Researcher: The target is a bacterial DUF86 domain-containing protein, with this sequence: MPPELGDRDRALVLDMILAAEDALGFVAGFDVKTFAGSKLHQNAATIRSIEVVGEAAGRLSPECRQAHDDVQWSEIIGMRHRLIHGYDKVSLDLVWQVLQEDLPDLLQALRRIHIA

The starting design is a 70-residue minibinder: MHTNEELDLILSPEGKRELMELIDRLLAEFSRRKAAGASPEELARLLAQAERRVDGFIERHRRRYYARNA

Co-folded model of the target and the binder:
Amino acid sequence: MPPELGDRDRALVLDMILAAEDALGFVAGFDVKTFAGSKLHQNAATIRSIEVVGEAAGRLSPECRQAHDDVQWSEIIGMRHRLIHGYDKVSLDLVWQVLQEDLPDLLQALRRIHIA
Amino acid sequence: MHTNEELDLILSPEGKRELMELIDRLLAEFSRRKAAGASPEELARLLAQAERRVDGFIERHRRRYYARNA
Repeated sequence: MPPELGDRDRALVLDMILAAEDALGFVAGFDVKTFAGSKLHQNAATIRSIEVVGEAAGRLSPECRQAHDDVQWSEIIGMRHRLIHGYDKVSLDLVWQVLQEDLPDLLQALRRIHIA
Repeated sequence: MHTNEELDLILSPEGKRELMELIDRLLAEFSRRKAAGASPEELARLLAQAERRVDGFIERHRRRYYARNA
């Protein structure tokens, strides 16, 4: 009897999908050198999109997170706190790694959760 | 290209706040135009214009700093 995704959790997962798609879209076709040269795109990807993903993940029910424990929810939630404010001590390498590796994997998992 | 270390050097705390305010305004305009149904082509032009404004802001501060310290 795994619970179906409640309406609130489903809306949060959709918000995360849309924000993750936005983040990837902001840097589509970039290499790390192009990304490092654009404060606008760095802030758009991190502040506007990844922050939304982390906040929504933190608002998911514990039941949803437990039912999908193959997702590293605590890391996603903590990612927002580590990637604070675009002009400060944010590591560009960390942001780039999140965009290139972690976020696409998360997006794929979120789509599976949303469909289920 | 502007590294975080260089920005810390060439921008005062006030300058950093002004940069972030500029970025916030530009991204808010992007979001408004996207919500209003702007085409991908129009959104791309908007981002290119926004990037030029941000780069211009940074370059003006960079020139001032290095002229003072030349």

How does it sit on the target?

Modeller: The structures and binding changes here are all computed predictions, not experimental observations. The binder's second helix supplies much of the interface. Its K16 and M20 lie against target Y87, M20 and I23 against N43, L27 against L40 and A44, and F30 against F26. Its D24 and K34 form salt bridges with target R48 and D22, respectively.

From the third helix, L47, A50 and I58 touch target F26, L40 and K39 in that order, and E51 hydrogen-bonds to S38. In the first helix, N4 hydrogen-bonds to target K39 and L7 rests against it. Binder M1, in the opening loop, touches target G37.

Researcher: Take that as the working design. True or false: the L7R mutant binds less tightly.

Modeller: True, it is predicted to bind less tightly. Binder L7 lies against target K39, and the mutant has no reliable placement. Arginine would bring a positive charge close to that lysine, so repulsion is a plausible cause.

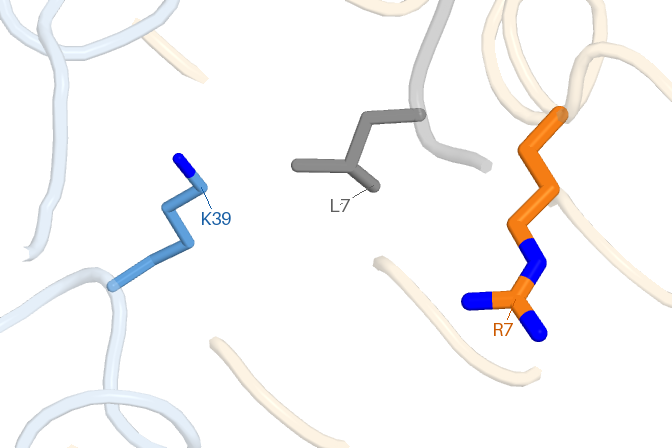
L7R is overlaid on the earlier pose beside target K39, with the old side chain gray, the new one orange and target residues blue. Each close-up shows one of several predicted models, with close polar atoms joined by dashes; the discussion ignores those that don't recur across predictions.

Researcher: Would L27V make binding worse or better?

Modeller: Worse, by prediction. Binder L27 reaches target L40 and A44, and with valine the binding arrangement is uncertain. Valine is still hydrophobic, but it is shorter and less comfortable in a helix, so it may fill that space poorly.

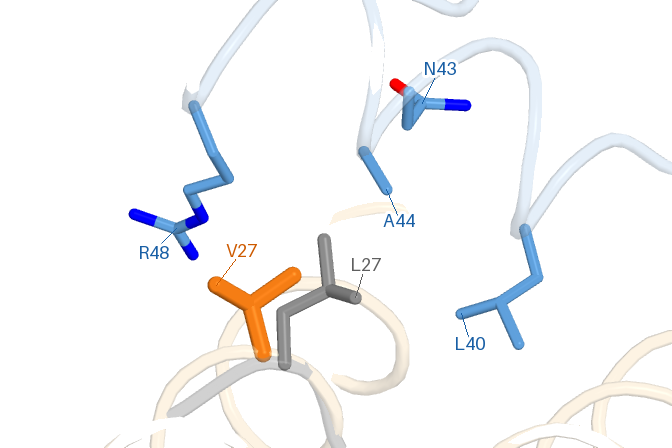
L27V is overlaid on the earlier pose, with target L40, N43, A44 and R48.

Researcher: How do you rate K16F together with L27Y?

Modeller: Most likely harmful to predicted binding. Binder K16 touches target Y87, and L27 touches L40 and A44, but no dependable pose shows where the new rings go. Tyrosine may be too bulky for leucine's place, though the loss cannot be assigned to either mutation alone.

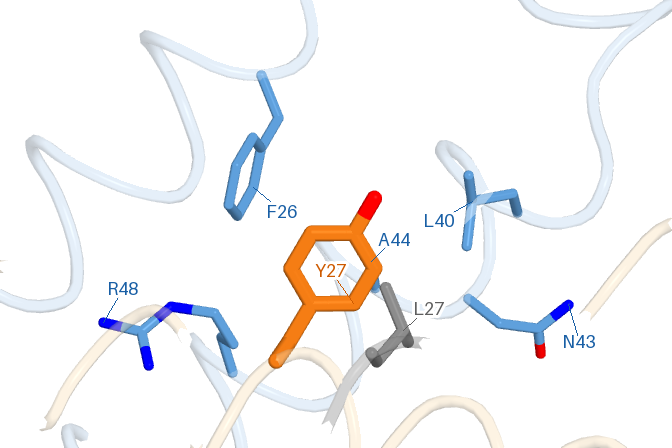
L27Y is shown with target F26, L40, N43, A44 and R48.

Researcher: Is binding better after L27K, or not?

Modeller: No, it is modelled as worse. The leucine's contacts with target L40 and A44 give way to an uncertain pose. Lysine has the length, but its charge probably suits neither that nonpolar patch nor nearby target R48.

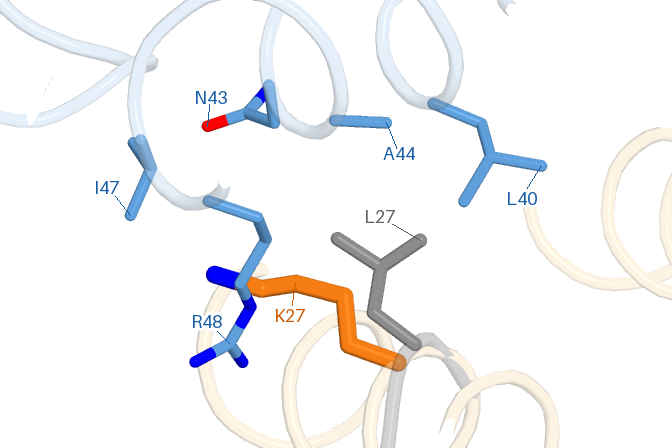
L27K is overlaid on the earlier pose, with target L40, N43, A44, I47 and R48.

Researcher: Does E51S improve binding?

Modeller: No, it weakens predicted binding. Binder E51 hydrogen-bonds to target S38, and the mutant cannot be placed with confidence. Serine can also form hydrogen bonds, but it may be too short to reach from the third helix.

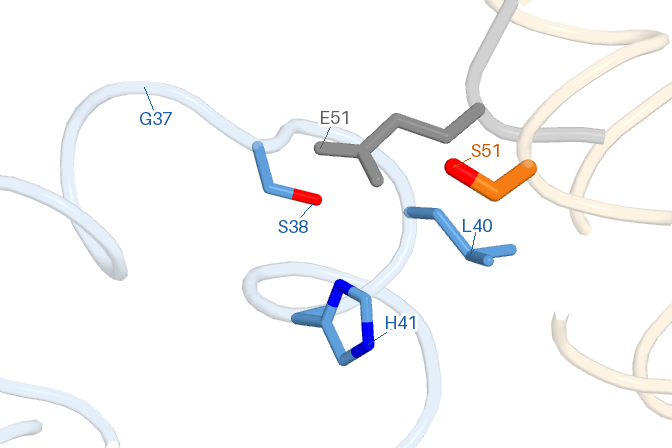
E51S is shown with target G37, S38, L40 and H41.

Researcher: Is the N4Q mutant expected to keep, gain or lose binding?

Modeller: It is expected to lose some. Binder N4 hydrogen-bonds to target K39, while the mutant's contacts are unresolved. Glutamine carries the same amide one carbon farther out, which may spoil the geometry of that bond.

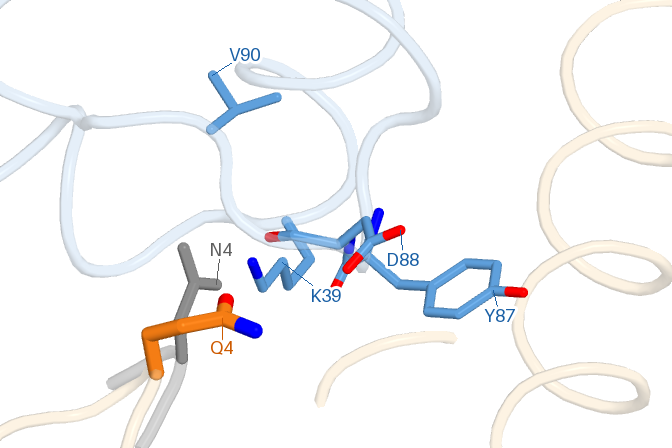
N4Q is overlaid on the earlier pose, with target K39, Y87, D88 and V90.

Researcher: True or false: the mutant with I23S and E51S binds less tightly than the working design.

Modeller: True, as computed. Binder I23 rests on target N43 and E51 bonds to S38, and no trustworthy pose emerges with the serines. Both shorten a contacting side chain, but E51S is unfavorable alone, so the part played by I23S is unclear.

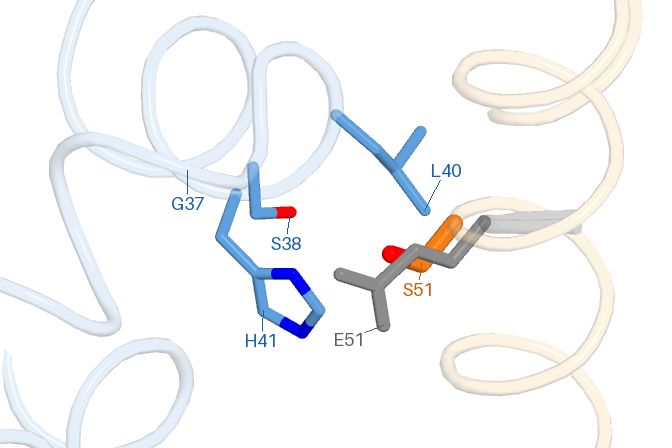
E51S is overlaid on the earlier pose, with target G37, S38, L40 and H41.

Researcher: Would E51L make this a worse binder or a better one?

Modeller: Worse, the prediction says. Leucine's side chain cannot replace the glutamate's hydrogen bond to target S38, and the mutant's placement is uncertain. Together with the serine result, this suggests that the position needs both reach and a polar tip.

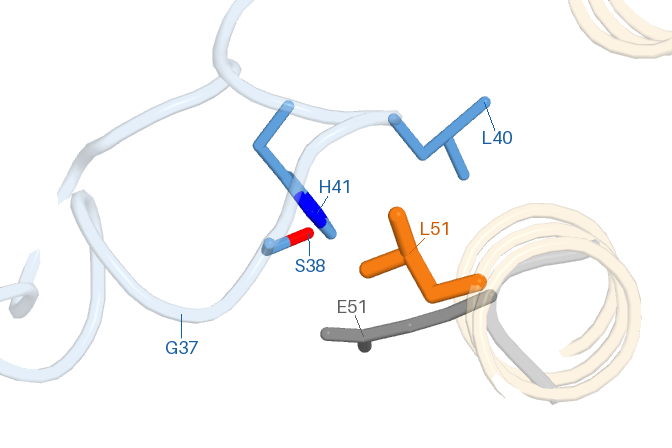
E51L is overlaid on the earlier pose, with target G37, S38, L40 and H41.

Researcher: Rate H2A and F30W as a pair.

Modeller: Most likely beneficial to predicted binding, and this mutant becomes the working design. Binder H2 only grazes target A36 and K39, whereas A2 makes a backbone-to-backbone hydrogen bond with G37. A smaller side chain may let the loop settle closer. W30 keeps the contact with target F26 and offers a broader ring. Elsewhere, binder I23 gains a contact with target K39, and L27 with N43. Neither mutation can be credited separately.

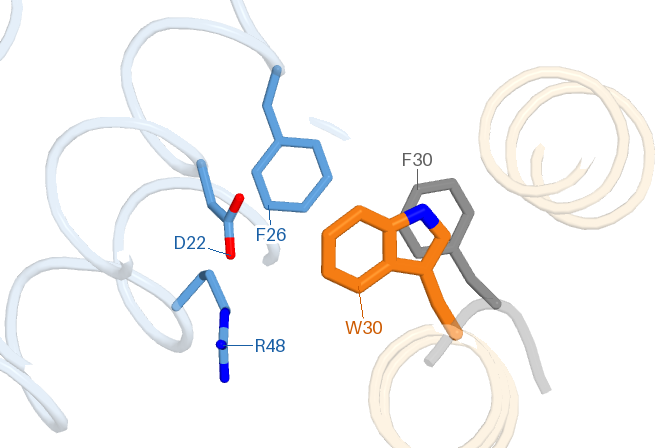
F30W is shown with target D22, F26 and R48.

Researcher: Is binding better after L27V with W30Y, or not?

Modeller: No, it is predicted to be far worse. Binder L27 now touches target L40, N43 and A44, and W30 lies on F26, but the mutant has no clear pose. Both replacements are smaller and may leave gaps. L27V is unfavorable in the starting design, so tyrosine's share is unknown.

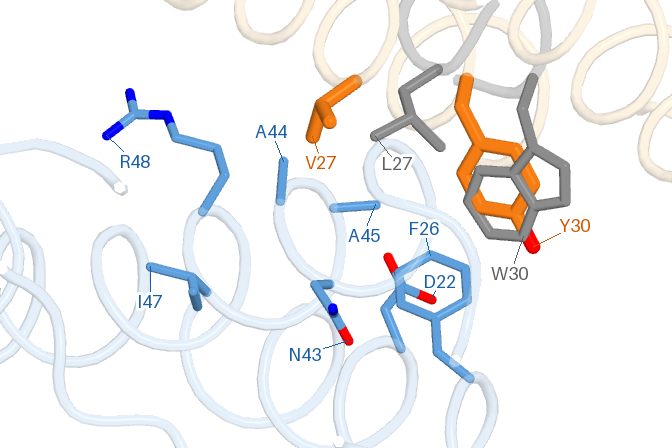
L27V and W30Y are shown with target residues including F26, N43, A44 and R48.

Researcher: Does L27N improve binding?

Modeller: No, modelled binding is much worse. Leucine fits against target L40, N43 and A44, and asparagine yields no convincing arrangement. The two are similar in size, so the likely cost is burying a polar amide against a largely nonpolar surface.

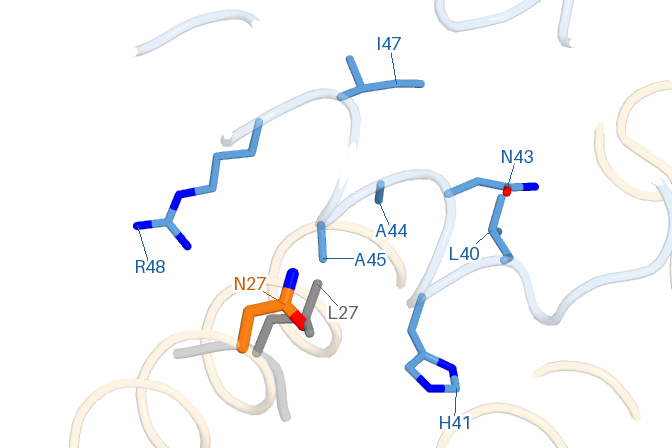
L27N is shown with target residues including L40, N43, A44 and R48.

Researcher: Should the mutant with L27A and W30F keep, gain or lose binding?

Modeller: It is expected to lose a great deal, and its pose is unresolved. Alanine removes most of the side chain that meets target L40, N43 and A44, probably leaving a cavity. W30F restores the smaller starting ring opposite target F26. The two effects cannot be separated here.

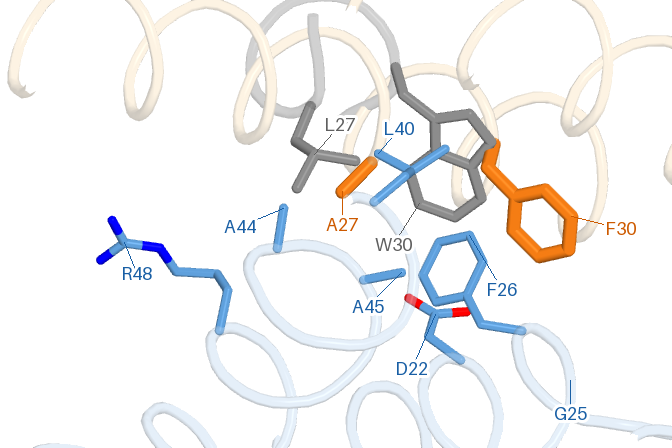
L27A and W30F are shown with target residues including F26, L40, A44 and R48.

Researcher: True or false: the V54I mutant binds less tightly than the working design.

Modeller: True, and the predicted loss is large. Binder V54, in the third helix, sits against target L40, and the isoleucine mutant cannot be reliably placed. Isoleucine adds only one carbon, which suggests that there is little spare room here.

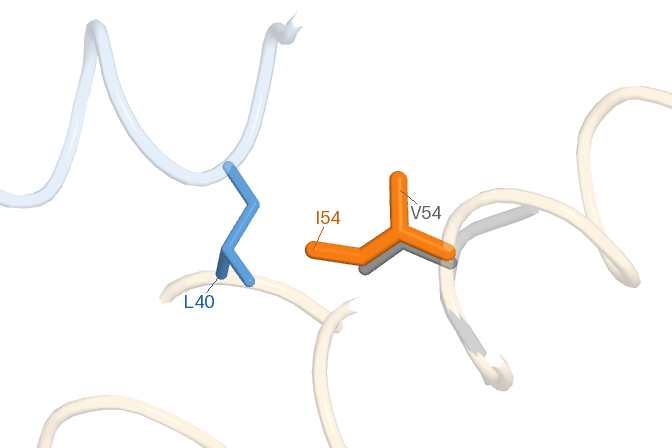
V54I is overlaid on the earlier pose beside target L40.

Researcher: Would E5Q make binding worse or better?

Modeller: Neither, as predicted binding stays about the same. Neither glutamate nor glutamine at this first-helix position makes a lasting contact with the target, which probably explains why removing the charge matters little. The working design keeps E5.

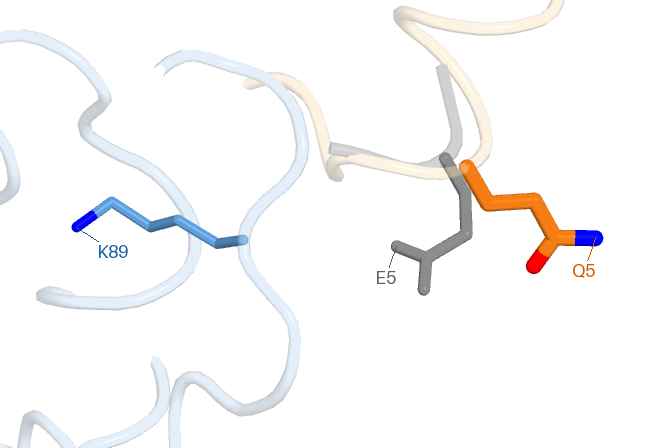
E5Q is shown with target K89.

Researcher: How does L27D rate?

Modeller: Most likely very harmful, according to the prediction. The leucine's packing against target L40, N43 and A44 is replaced by no dependable pose. Aspartate is short, charged and poor at forming helices, and stripping water from it in this spot is probably costly.

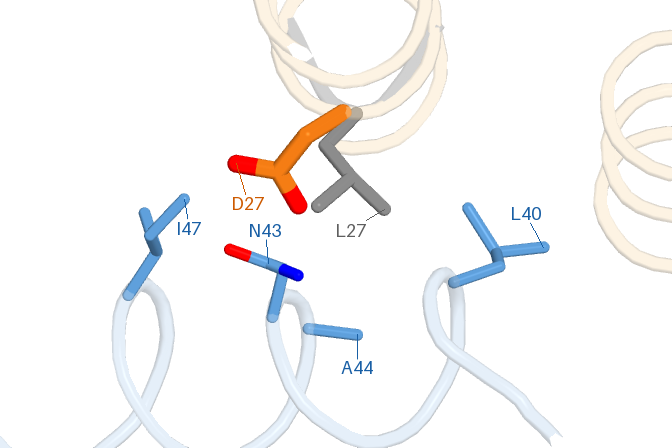
L27D is overlaid on the earlier pose, with target L40, N43, A44 and I47.

Researcher: Is binding better after E51P, or not?

Modeller: No, it is computed to be far worse. In the working design, binder E51 lies against target L40 and H41, while the mutant's placement is uncertain. Proline lacks both a polar tip and a backbone amide hydrogen, so it may distort the third helix as well as lose contacts.

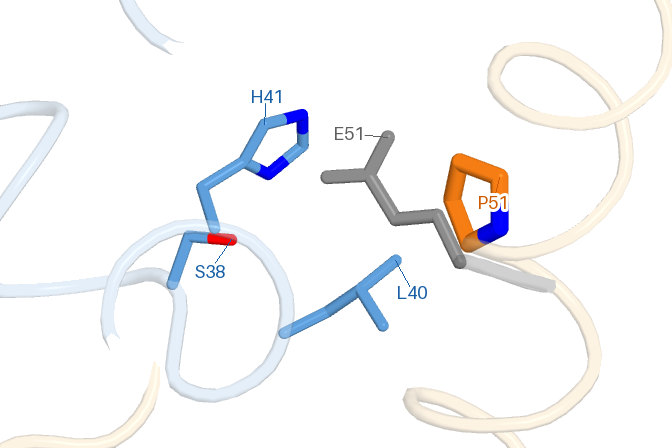
E51P is overlaid on the earlier pose, with target S38, L40 and H41.

Researcher: Does E51Q improve binding?

Modeller: Yes, predicted binding improves greatly, and Q51 joins the working design. Where glutamate simply rests against target L40 and H41, glutamine hydrogen-bonds to S38 and H41 and still touches L40. It has the same reach, but its neutral amide can both donate and accept hydrogen bonds and is probably easier to bury. Serine, leucine and proline lack that combination of length and polarity.

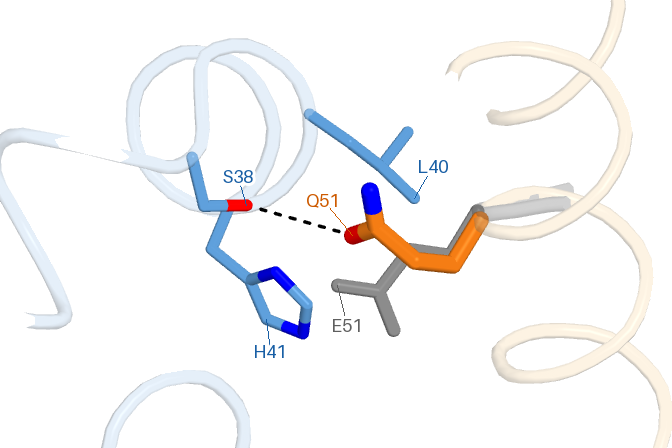
E51Q is shown with target S38, L40 and H41.

Researcher: Is the S31F mutant expected to keep, gain or lose binding?

Modeller: It is expected to gain, and F31 is carried forward. Binder S31, in the second helix, only brushes target R48, whereas phenylalanine lies against both F26 and R48. Its ring probably helps by covering an aromatic neighbor and part of the long arginine side chain. The gain comes even though binder L7 loses its contact with target K39.

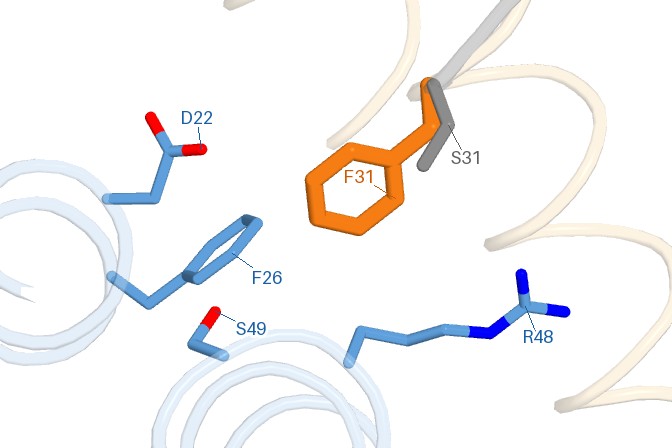
S31F is shown with target D22, F26, R48 and S49.

Researcher: True or false: the I23E mutant binds less tightly than the working design.

Modeller: True, far less tightly in the prediction. Binder I23 nestles against target K39, L40 and N43, and glutamate gives no reliable pose. Pairing with the lysine might seem attractive, but losing hydrophobic packing and burying a charge probably outweigh it.

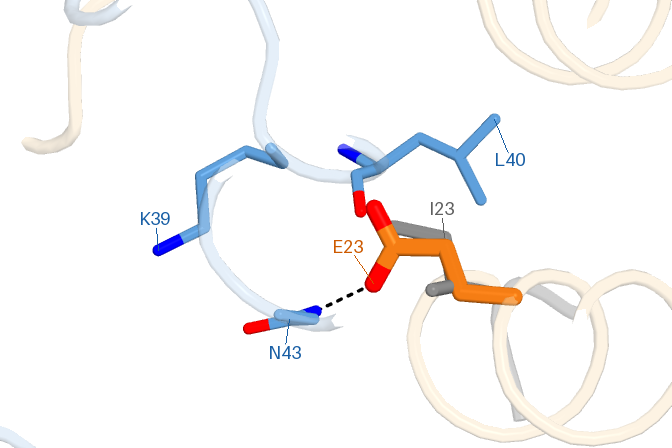
I23E is shown with target K39, L40 and N43.

Researcher: Which design is best overall?

Modeller: The one carrying H2A, F30W, S31F and E51Q, which has a confidently modelled interface and is predicted to bind far better than the start. Its sequence is: MATNEELDLILSPEGKRELMELIDRLLAEWFRRKAAGASPEELARLLAQAQRRVDGFIERHRRRYYARNA

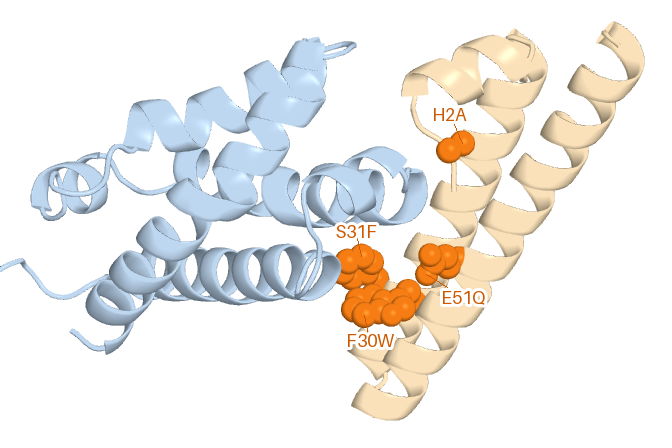
The final complex is shown with the target pale blue, the binder pale orange and the side chains that differ from the start as orange spheres.

Researcher: What does this target want from a binder?

Modeller: The predictions favor closely fitted hydrophobic side chains around target L40. Binder L27 meets L40, N43, A44 and R48 in the final complex, and I23 meets K39, L40 and N43. At binder position 54, valine is preferred to the larger isoleucine. Alongside, they favor aromatic rings at binder positions 30 and 31, which join L47 around target F26, although only F31's benefit is isolated. Binder K34 keeps its salt bridge with target D22.

At binder position 51, they favor a long, neutral, polar side chain. Glutamine's hydrogen bonds are a tentative explanation, since the final complex shows only its contact with target L40. Near the binder's N terminus, the favored arrangement has A2's backbone bonded to target G37 and N4 bonded to K39.

The predictions argue against charge at binder positions 23 and 27, smaller or polar side chains at 27, arginine at 7, a longer amide at 4, and serine, leucine or proline at 51.